The target is the NAD(P)H-dependent oxidoreductase subunit E from Eubacteriales, possibly just one domain of it.

Target sequence: MKHKEELKEIIKAYRDRGITCDQNELIQLLREVQTLFGGVIPQKALEKTAEKLELKMTFIDALLKRYPSIRTEDAPHTLSVCGGKNCAKRAALSDFVERTYGVQVGGTAEAGFRYKVTGCMKKCGKGPCVKWDGDIHTGMTEEKLRKLIEGER

Starting binder: MEELVEKFKKLFRENKKDRTKMYLESRKILKEFEKKGEIDPEDTYILRQAIAGVKDPDDLREFISRAKEKGASPIVIELLEELLKVLQ

The two are predicted to dock like this:
């Protein structure tokens, strides 16, 4: 992520002033971040900001709906892992994604995808399933998932 | 002090069409002068917010009015007025 040090400095400045709960100051912080990144806040930067301020992303998303002049990047892709209780092998796949791409559920990976857990994909019995950009892929292994995320040769 | 003002006048003129570059360069100048003790951290905060947040001259005029009301230092007000000249 570009501008990591500047982002940390901006966030620290607002935390040191003790006004991180004030919505007006939070909006000013987000405007500084937007300008730092050229007019559109990368999702990863937004998530880092929320993390450092100890705010939920749902709160940030709601705030941004009210302030459309603060522009944020949409992730180019979405990866959903099956959340069914009987998908025992999903844990290994989730651990692989989180370890390999440095992302937690609800976050956005630097590789360019939003990472989610969804309900049952109705493909029980065909092995671990993921949804990539709305398409369901069955019989997933770590290697097949890596190829899917990073693109086929 | 005159050095800081002249650096910002040049910065604003040279980058009036690129807010991101203006903002990044302003952070460098402000860090330099803050280290020397020549500008108060509160003033650097106000200036960065203006550079990043104001969208047009009317918005900046309101920002300047609020900064004066909150007791911003004369040097910050001078710099904001110089920015206003460039944005008009």
């Amino acid at each position: 992520m570009k501008h990591k040090e500047e982002l940390k400095e901006i966030i620290k400045a607002y935390r040191d002033r003790g006004i991180t709960c004030d919505q007006n100051e939070l909006i000013q912080l987000l405007r500084e971040v937007q300008t730092l990144f050229g007019g559109v806040i990368p999702q990863k930067a937004l998530e880092k900001t929320a993390e450092k301020l100890e705010l939920k992303m749902t709160f940030i998303d709601a705030l941004l709906k009210r302030y459309p002049s603060i522009r944020t990047e949409d992730a180019p892709h979405t990866l959903s892992v099956c959340g069914g209780k009987n998908c025992a092998k999903r844990a290994a796949l989730s651990d692989f994604v989180e370890r390999t791409y440095g992302v937690q559920v609800g976050g956005t990976a630097e590789a360019g995808f939003r990472y989610k857990v969804t309900g049952c994909m109705k493909k029980c019995g065909k092995g671990p399933c993921v949804k990539w950009d709305g398409d369901i892929h069955t019989g997933m292994t770590e290697e097949k998932l890596r190829k899917l995320i990073e693109g086929e040769r | 002090m005159e050095e800081l003002v002249e650096k910002f006048k040049k910065l604003f003129r040279e980058n009036k069409k690129d807010r991101t570059k203006m903002y990044l360069e302003s952070r460098k100048i402000l860090k330099e002068f803050e280290k020397k003790g020549e500008i108060d951290p509160e003033d650097t905060y106000i200036l960065r917010q203006a550079i990043a947040g104001v969208k047009d001259p009317d918005d900046l005029r309101e920002f300047i009015s609020r900064a004066k009301e909150k007791g911003a230092s004369p040097i910050v007000i001078e710099l904001l007025e110089e920015l206003l000249k460039v944005l008009q």

The structures and binding outcomes here are all computed estimates, not measurements, and would need experiments to confirm them.

## Mutant 1: Glu42 to Val, Gly53 to Asn

The baseline is the best design so far, which here is the starting binder. Does changing Glu42 to Val and Gly53 to Asn, both in the binder's helix 3, make it stickier to the target?

Result: No, it is predicted to be far less sticky, so the baseline stays. In the baseline, binder Glu42 forms a salt bridge with target Arg17. Val42 has no charge and makes no lasting contact. Asn53 does gain a hydrogen bond to target Gln28 and packing against Arg31, where Gly53 had only a faint contact. The lost charge pair probably matters, but the two mutations come together, so neither can be blamed alone.

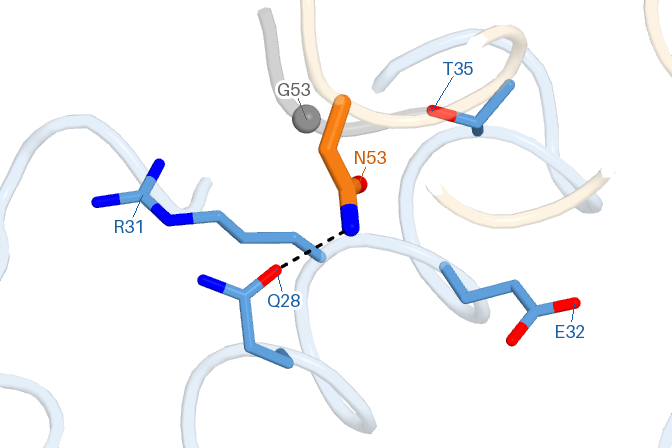
Gly53 to Asn, with the old side chain in gray, the new one in orange and target residues Gln28, Arg31, Glu32 and Thr35 in blue. Only one of the repeated predictions is pictured each time, with dashes for its possible hydrogen bonds; only those that persist from model to model count as bonds in the text.

## Mutant 2: Lys55 to Ser

Lys55 sits in the loop after helix 3. Would the Lys55 to Ser variant be a stronger or a weaker candidate for binding the target?

Result: Neither; the prediction puts it about level with the baseline, which stays. Neither Lys55 nor Ser55 has a lasting contact with the target, which fits the small effect. Elsewhere, binder Thr20 no longer packs against target Gly38, nor Leu24 against His3, yet the overall prediction hardly moves.

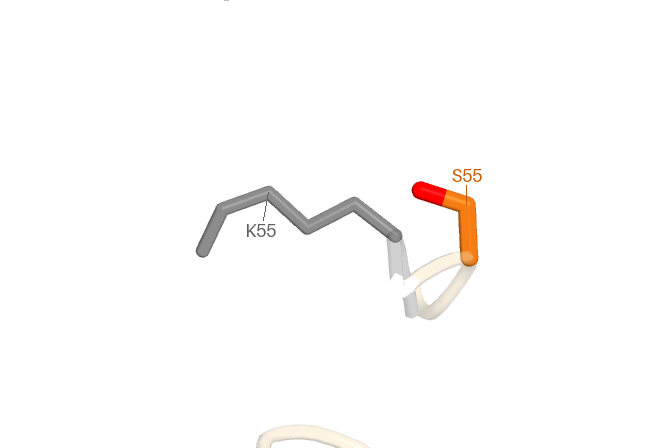
Lys55 to Ser, with the old binder laid onto the new pose and no target residue close enough to be drawn.

## Mutant 3: Tyr45 to Glu, Ala52 to Asn

Both positions lie on helix 3. Would Tyr45 to Glu together with Ala52 to Asn make the binder better?

Result: Probably not; it is predicted to be far worse, and the baseline is kept. Baseline Tyr45 packs against target Tyr14 and Arg17 and hydrogen-bonds to Arg17 and Glu25. Ala52 packs against Glu32 and Thr35, and its backbone hydrogen-bonds to Thr35. The mutant has no reliably predicted placement, so its new contacts can't be read. One plausible problem is that Glu45 brings a negative charge near target Glu25, though the share of each mutation remains unknown.

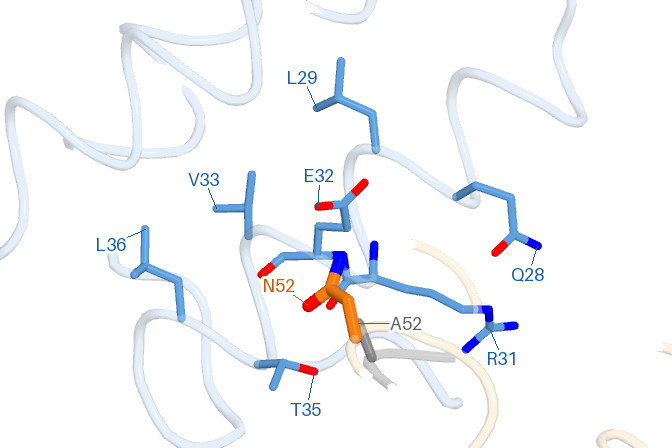
Ala52 to Asn, with the variant laid onto the earlier design's pose near target residues Gln28, Leu29, Arg31, Glu32, Val33, Thr35 and Leu36.

## Mutant 4: Glu42 to Asp, Val54 to Thr, Asp56 to Asn

Position 42 is on helix 3; 54 and 56 are in the loop that follows. If all three mutations were made, would you call the result a stronger or weaker binder?

Result: Stronger, by prediction, and this mutant becomes the new baseline. Asp42 is shorter than Glu42 but keeps the negative charge and the salt bridge with target Arg17. Positions 54 and 56 have no lasting target contact before or after. Tyr45 loses its hydrogen bond to Arg17. The contacts therefore don't explain the gain, and it can't be assigned to any one of the three.

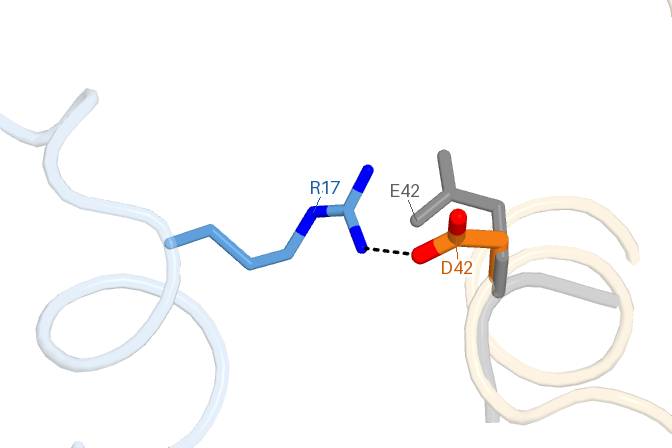
Glu42 to Asp beside target residue Arg17.

## Mutant 5: Arg19 to Ser, Gln49 to Trp

Determine whether the variant with Arg19 to Ser on helix 2 and Gln49 to Trp on helix 3 retains, exceeds or falls short of the baseline's binding.

Result: It falls far short in the prediction, so the baseline stands. Position 19 makes only slight contact with target Thr35 either way. Gln49 hydrogen-bonds to target Tyr14 and Glu25 and packs against Gln28. Trp49 stays with Gln28, through packing and a hydrogen bond, but loses the other two partners. A large, mostly nonpolar ring is probably a poor stand-in for a compact polar side chain here, although Arg19 to Ser may also contribute.

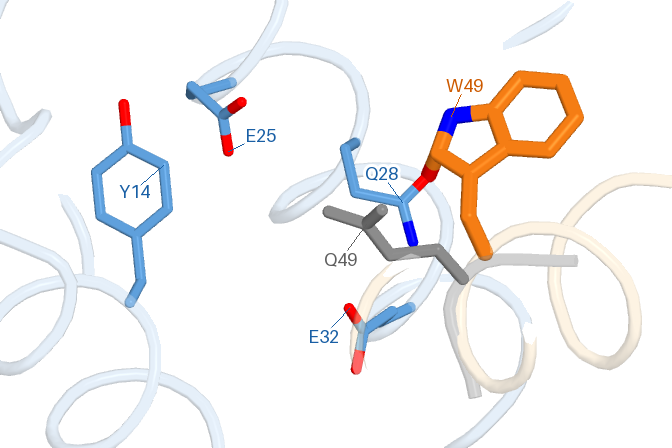
Gln49 to Trp near target residues Tyr14, Glu25, Gln28 and Glu32.

## Mutant 6: Tyr23 to Phe, Tyr45 to Glu

Does swapping Tyr23 on helix 2 for Phe, and Tyr45 on helix 3 for Glu, make this binder stickier to the target?

Result: No, it is predicted to be far less sticky, and the baseline is unchanged. Tyr23 packs against target Ile10, Glu32, Thr35 and Leu36 and hydrogen-bonds to Glu32. Phe keeps the aromatic ring but lacks the hydroxyl group, so it can't make that bond with its side chain. Glu45 again places a negative charge near target Glu25. Either could hurt, but the predicted placement is too uncertain to show which does.

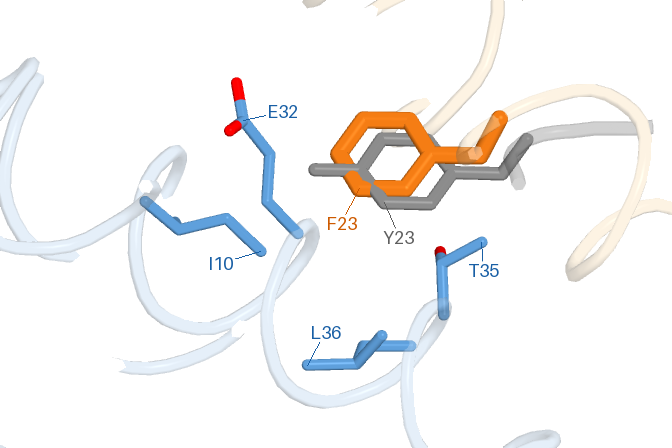
Tyr23 to Phe near target residues Ile10, Glu32, Thr35 and Leu36.

## Mutant 7: Arg27 to Tyr, Lys70 to Gln

Would the variant with Arg27 to Tyr on helix 2 and Lys70 to Gln on helix 4 be a stronger or a weaker candidate for binding the target?

Result: Weaker, it seems, and by a large predicted margin; the baseline stays. Arg27 forms a salt bridge with target Glu9. Tyr27 packs against Glu6, Glu9 and Ile10 and hydrogen-bonds to Glu9, so it touches more residues but carries no positive charge to answer these acids. That loss is a likely reason. Position 70 has no lasting contact in either version, though its part isn't tested separately. The hydrogen bond from Ala52's backbone to target Thr35 also disappears.

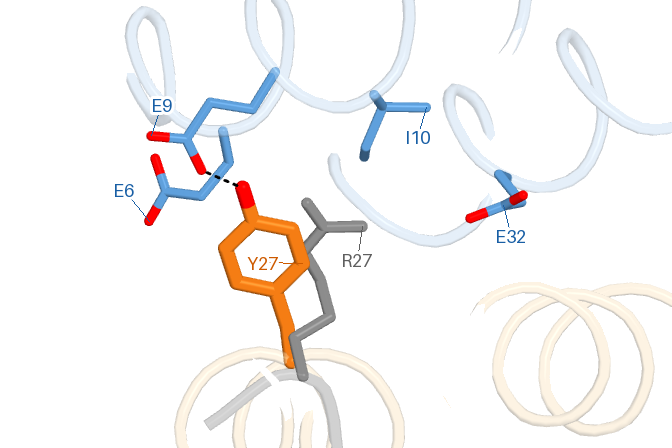
Arg27 to Tyr near target residues Glu6, Glu9, Ile10 and Glu32.

## Mutant 8: Leu24 to Glu, Gln49 to Arg, Ala52 to Met

Position 24 is on helix 2; 49 and 52 are on helix 3. Would these three mutations together make the binder better?

Result: Probably not; it looks far worse in the prediction, and the baseline remains. Leu24 lightly touches target His3, Glu6 and Leu36. Gln49 bonds to Tyr14 and Glu25 and packs against Gln28, while Ala52 sits against Glu32 and Thr35. No dependable placement emerges for the mutant. Glu24 would plausibly be repelled by target Glu6, but with three mutations at once the cause stays open.

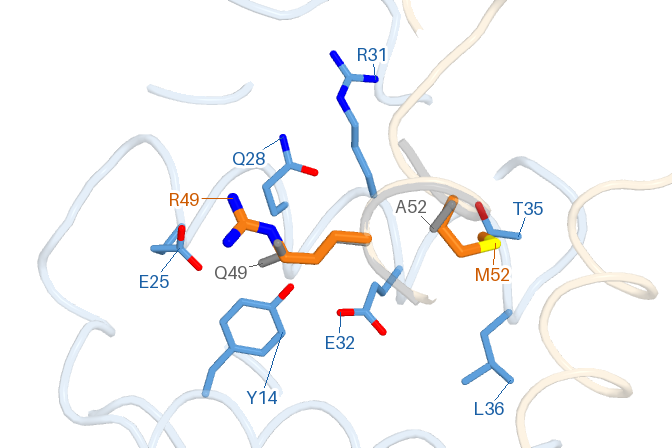
Gln49 to Arg and Ala52 to Met, with the variant laid onto the earlier design's pose near target residues Tyr14, Glu25, Gln28, Arg31, Glu32, Thr35 and Leu36.

## Mutant 9: Asp42 to Glu, Ile51 to Val, Ala52 to Ile

All three positions are on helix 3. If these mutations were made, would you call the result a stronger or weaker binder?

Result: Weaker, by prediction, so the baseline stays. Glu42 keeps the salt bridge with target Arg17, and position 51 has no lasting contact before or after. Ile52 packs against Arg31 as well as Glu32 and Thr35, but the backbone hydrogen bond from position 52 to Thr35 is gone. Gln49 also loses its bond to Glu25, while Arg48 gains packing against Glu32. The larger Ile52 may crowd a snug spot, though the three effects aren't separated.

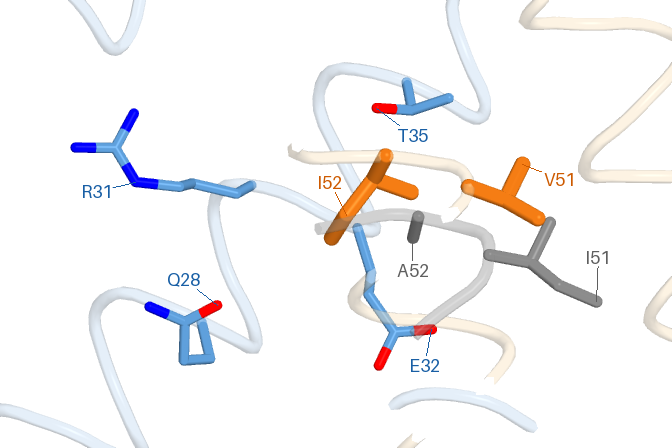
Ala52 to Ile and Ile51 to Val near target residues Gln28, Arg31, Glu32 and Thr35.

## Mutant 10: Ala52 to Tyr

Determine whether the variant with Ala52 to Tyr, a single mutation on helix 3, retains, exceeds or falls short of the baseline's binding.

Result: It falls far short in the prediction, and the baseline is kept. Ala52 is small, packs against target Glu32 and Thr35, and hydrogen-bonds to Thr35 through its backbone. Tyr52 is much larger, and the model finds no trustworthy placement for it. With only one mutation, the predicted loss belongs to this change, most likely because of its bulk.

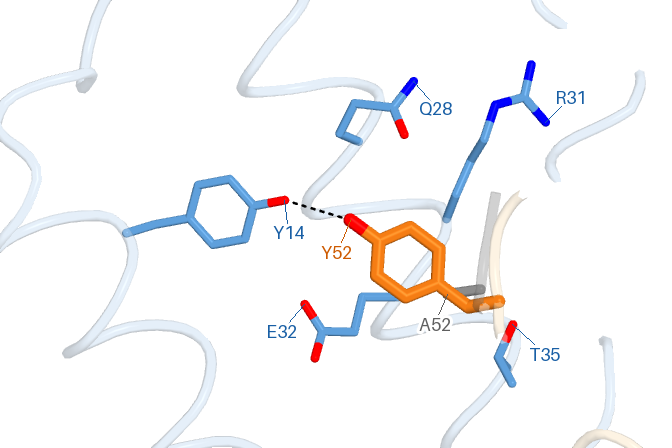
Ala52 to Tyr near target residues Tyr14, Gln28, Arg31, Glu32 and Thr35.

## Mutant 11: Gln49 to Tyr

Does Gln49 to Tyr, another single mutation on helix 3, make this binder stickier to the target?

Result: No, it is predicted to be far less sticky, leaving the baseline in place. Tyr49 still packs against target Gln28, but the hydrogen bonds that Gln49 makes to Tyr14 and Glu25 are both lost. Nothing else is mutated, so the drop follows from this swap. The likely lesson is that an aromatic ring doesn't replace glutamine's polar contacts.

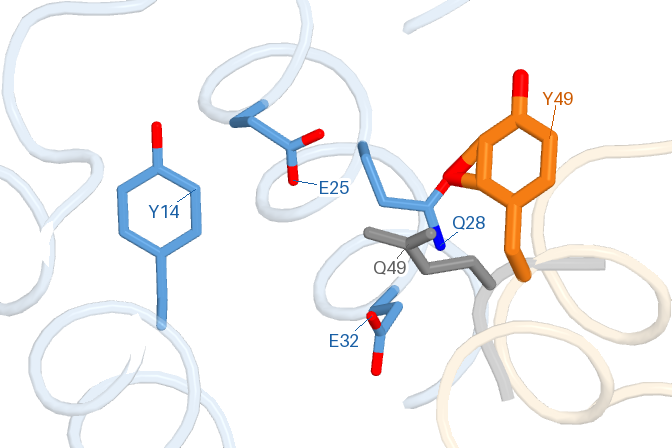
Gln49 to Tyr near target residues Tyr14, Glu25, Gln28 and Glu32.

## Mutant 12: Ala52 to Leu, Gly53 to His

Would the variant with Ala52 to Leu and Gly53 to His, neighbors on helix 3, be a stronger or a weaker candidate for binding the target?

Result: Weaker, it seems, with a large predicted drop; the baseline stays. Ala52 has its close contacts with target Glu32 and Thr35, and Gly53 lightly touches Gln28 and Arg31. Both replacements are larger, and the mutant's placement can't be trusted. Added bulk is a reasonable suspect, but the pair doesn't show which residue matters more.

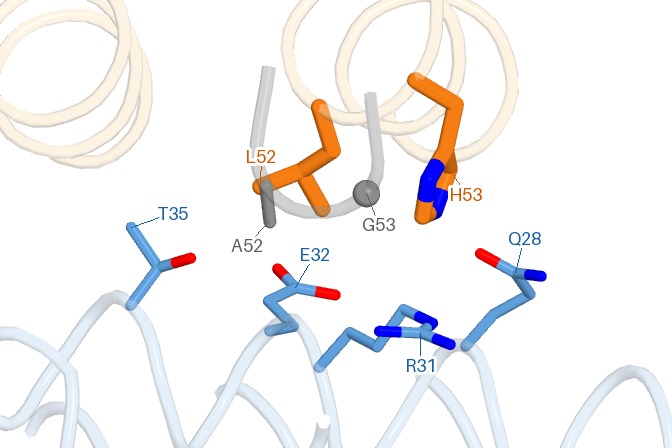
Ala52 to Leu and Gly53 to His near target residues Gln28, Arg31, Glu32 and Thr35.

## Mutant 13: Tyr45 to Met

Would Tyr45 to Met, a single mutation on helix 3, make the binder better?

Result: Probably, yes; the prediction favors it, and it becomes the new baseline. Tyr45 packs against target Tyr14 and Arg17 and hydrogen-bonds to Glu25. Met45 gives up that bond but keeps the packing and adds Ala13. A flexible, nonpolar side chain seems to suit this spot. Tyr23 loses its packing against Ile10, which evidently doesn't cancel the predicted gain.

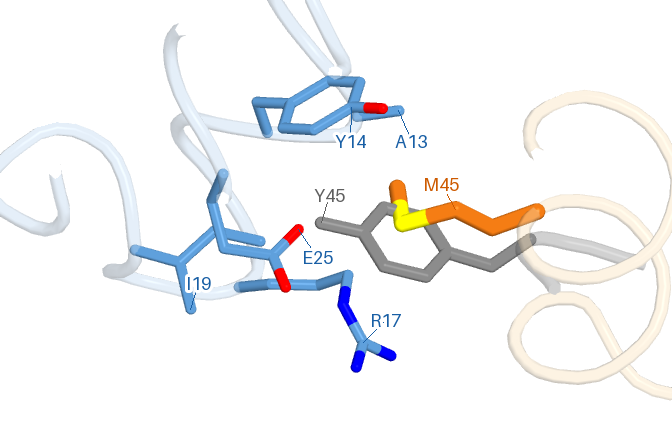
Tyr45 to Met near target residues Ala13, Tyr14, Arg17, Ile19 and Glu25.

## Mutant 14: Tyr23 to Gln, Leu24 to Asp

If these two neighbors on helix 2 were mutated, would you call the result a stronger or weaker binder?

Result: Much weaker, by prediction, so the baseline stays. Tyr23 hydrogen-bonds to target Glu32 and packs against Glu32, Thr35 and Leu36. Gln23 bonds to the backbone of Glu32 and packs only against Thr35. Leu24 packs against His3, whereas Asp24 puts a negative charge close to target Glu6. Thr20, Arg27 and Arg48 pick up some new packing, but not enough to rescue the prediction. Lost ring packing and charge repulsion are both plausible causes, and they can't be separated here.

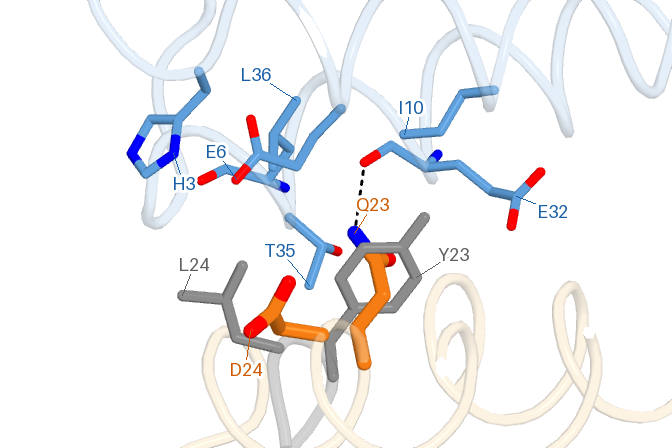
Tyr23 to Gln and Leu24 to Asp near target residues His3, Glu6, Ile10, Glu32, Thr35 and Leu36.

## Mutant 15: Leu11 to Ala, Thr44 to Ser

Determine whether the variant with Leu11 to Ala on helix 1 and Thr44 to Ser on helix 3 retains, exceeds or falls short of the baseline's binding.

Result: It exceeds the baseline in the prediction and replaces it. Neither position has a lasting target contact before or after, so the contacts don't explain the gain. Nor can it be credited to one mutation over the other.

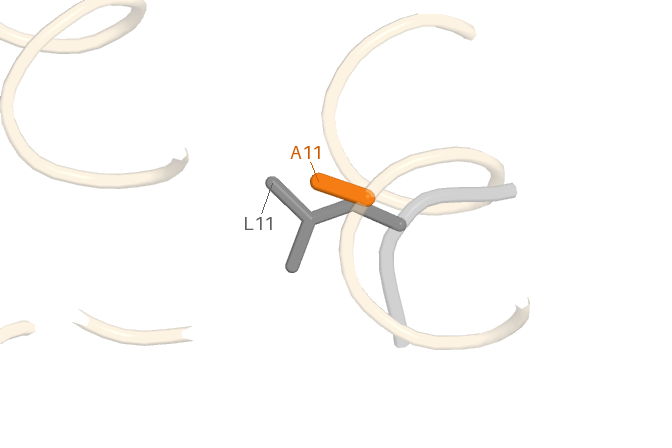
Leu11 to Ala, with no target residue close enough to be drawn.

## What this target wants from a binder

Mutant 15 is the best design overall, and it is predicted to bind far better than the starting binder. It carries Leu11 to Ala, Glu42 to Asp, Thr44 to Ser, Tyr45 to Met, Val54 to Thr and Asp56 to Asn.

Final binder: MEELVEKFKKAFRENKKDRTKMYLESRKILKEFEKKGEIDPDDSMILRQAIAGTKNPDDLREFISRAKEKGASPIVIELLEELLKVLQ

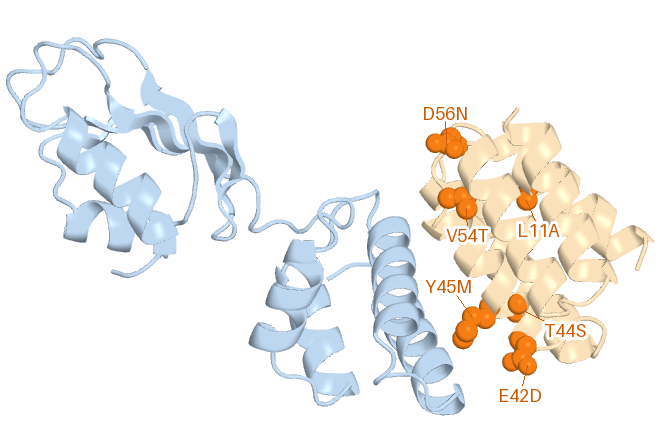
The whole final complex, with the target in pale blue, the binder in pale orange and the side chains that differ from the start as orange spheres.

The predictions favor matching charge to charge. On helix 2, binder Arg27 pairs with target Glu9 and Glu32, and Lys31 with Glu9; on helix 3, Arg48 pairs with Glu32. Replacing Arg27 with Tyr goes with a large predicted loss, though alongside a second mutation, while Lys31 and Arg48 are never mutated. Position 42 faces target Arg17 and favors an acid. Asp is in the best design, but its edge over Glu is never isolated.

Position 23 favors Tyr, which combines ring packing with a hydrogen bond to Glu32; Phe and Gln both appear in much weaker mutants, each with a partner mutation. Position 24 favors nonpolar Leu, and an acid near target Glu6 looks unwise. Position 45 favors nonpolar Met, the clearest single gain, while Glu there accompanies large losses.

Position 49 favors Gln. Tyr alone is far worse, and Trp and Arg also appear in far weaker mutants. Position 52 favors small Ala: Tyr alone is far worse, and Asn, Met, Leu and Ile all occur in weaker combinations. Larger residues at neighboring Gly53 also go with losses, never tested alone.

Finally, positions away from the interface can still matter. Some of the predicted gains involve residues that don't touch the target, and the contacts don't say why.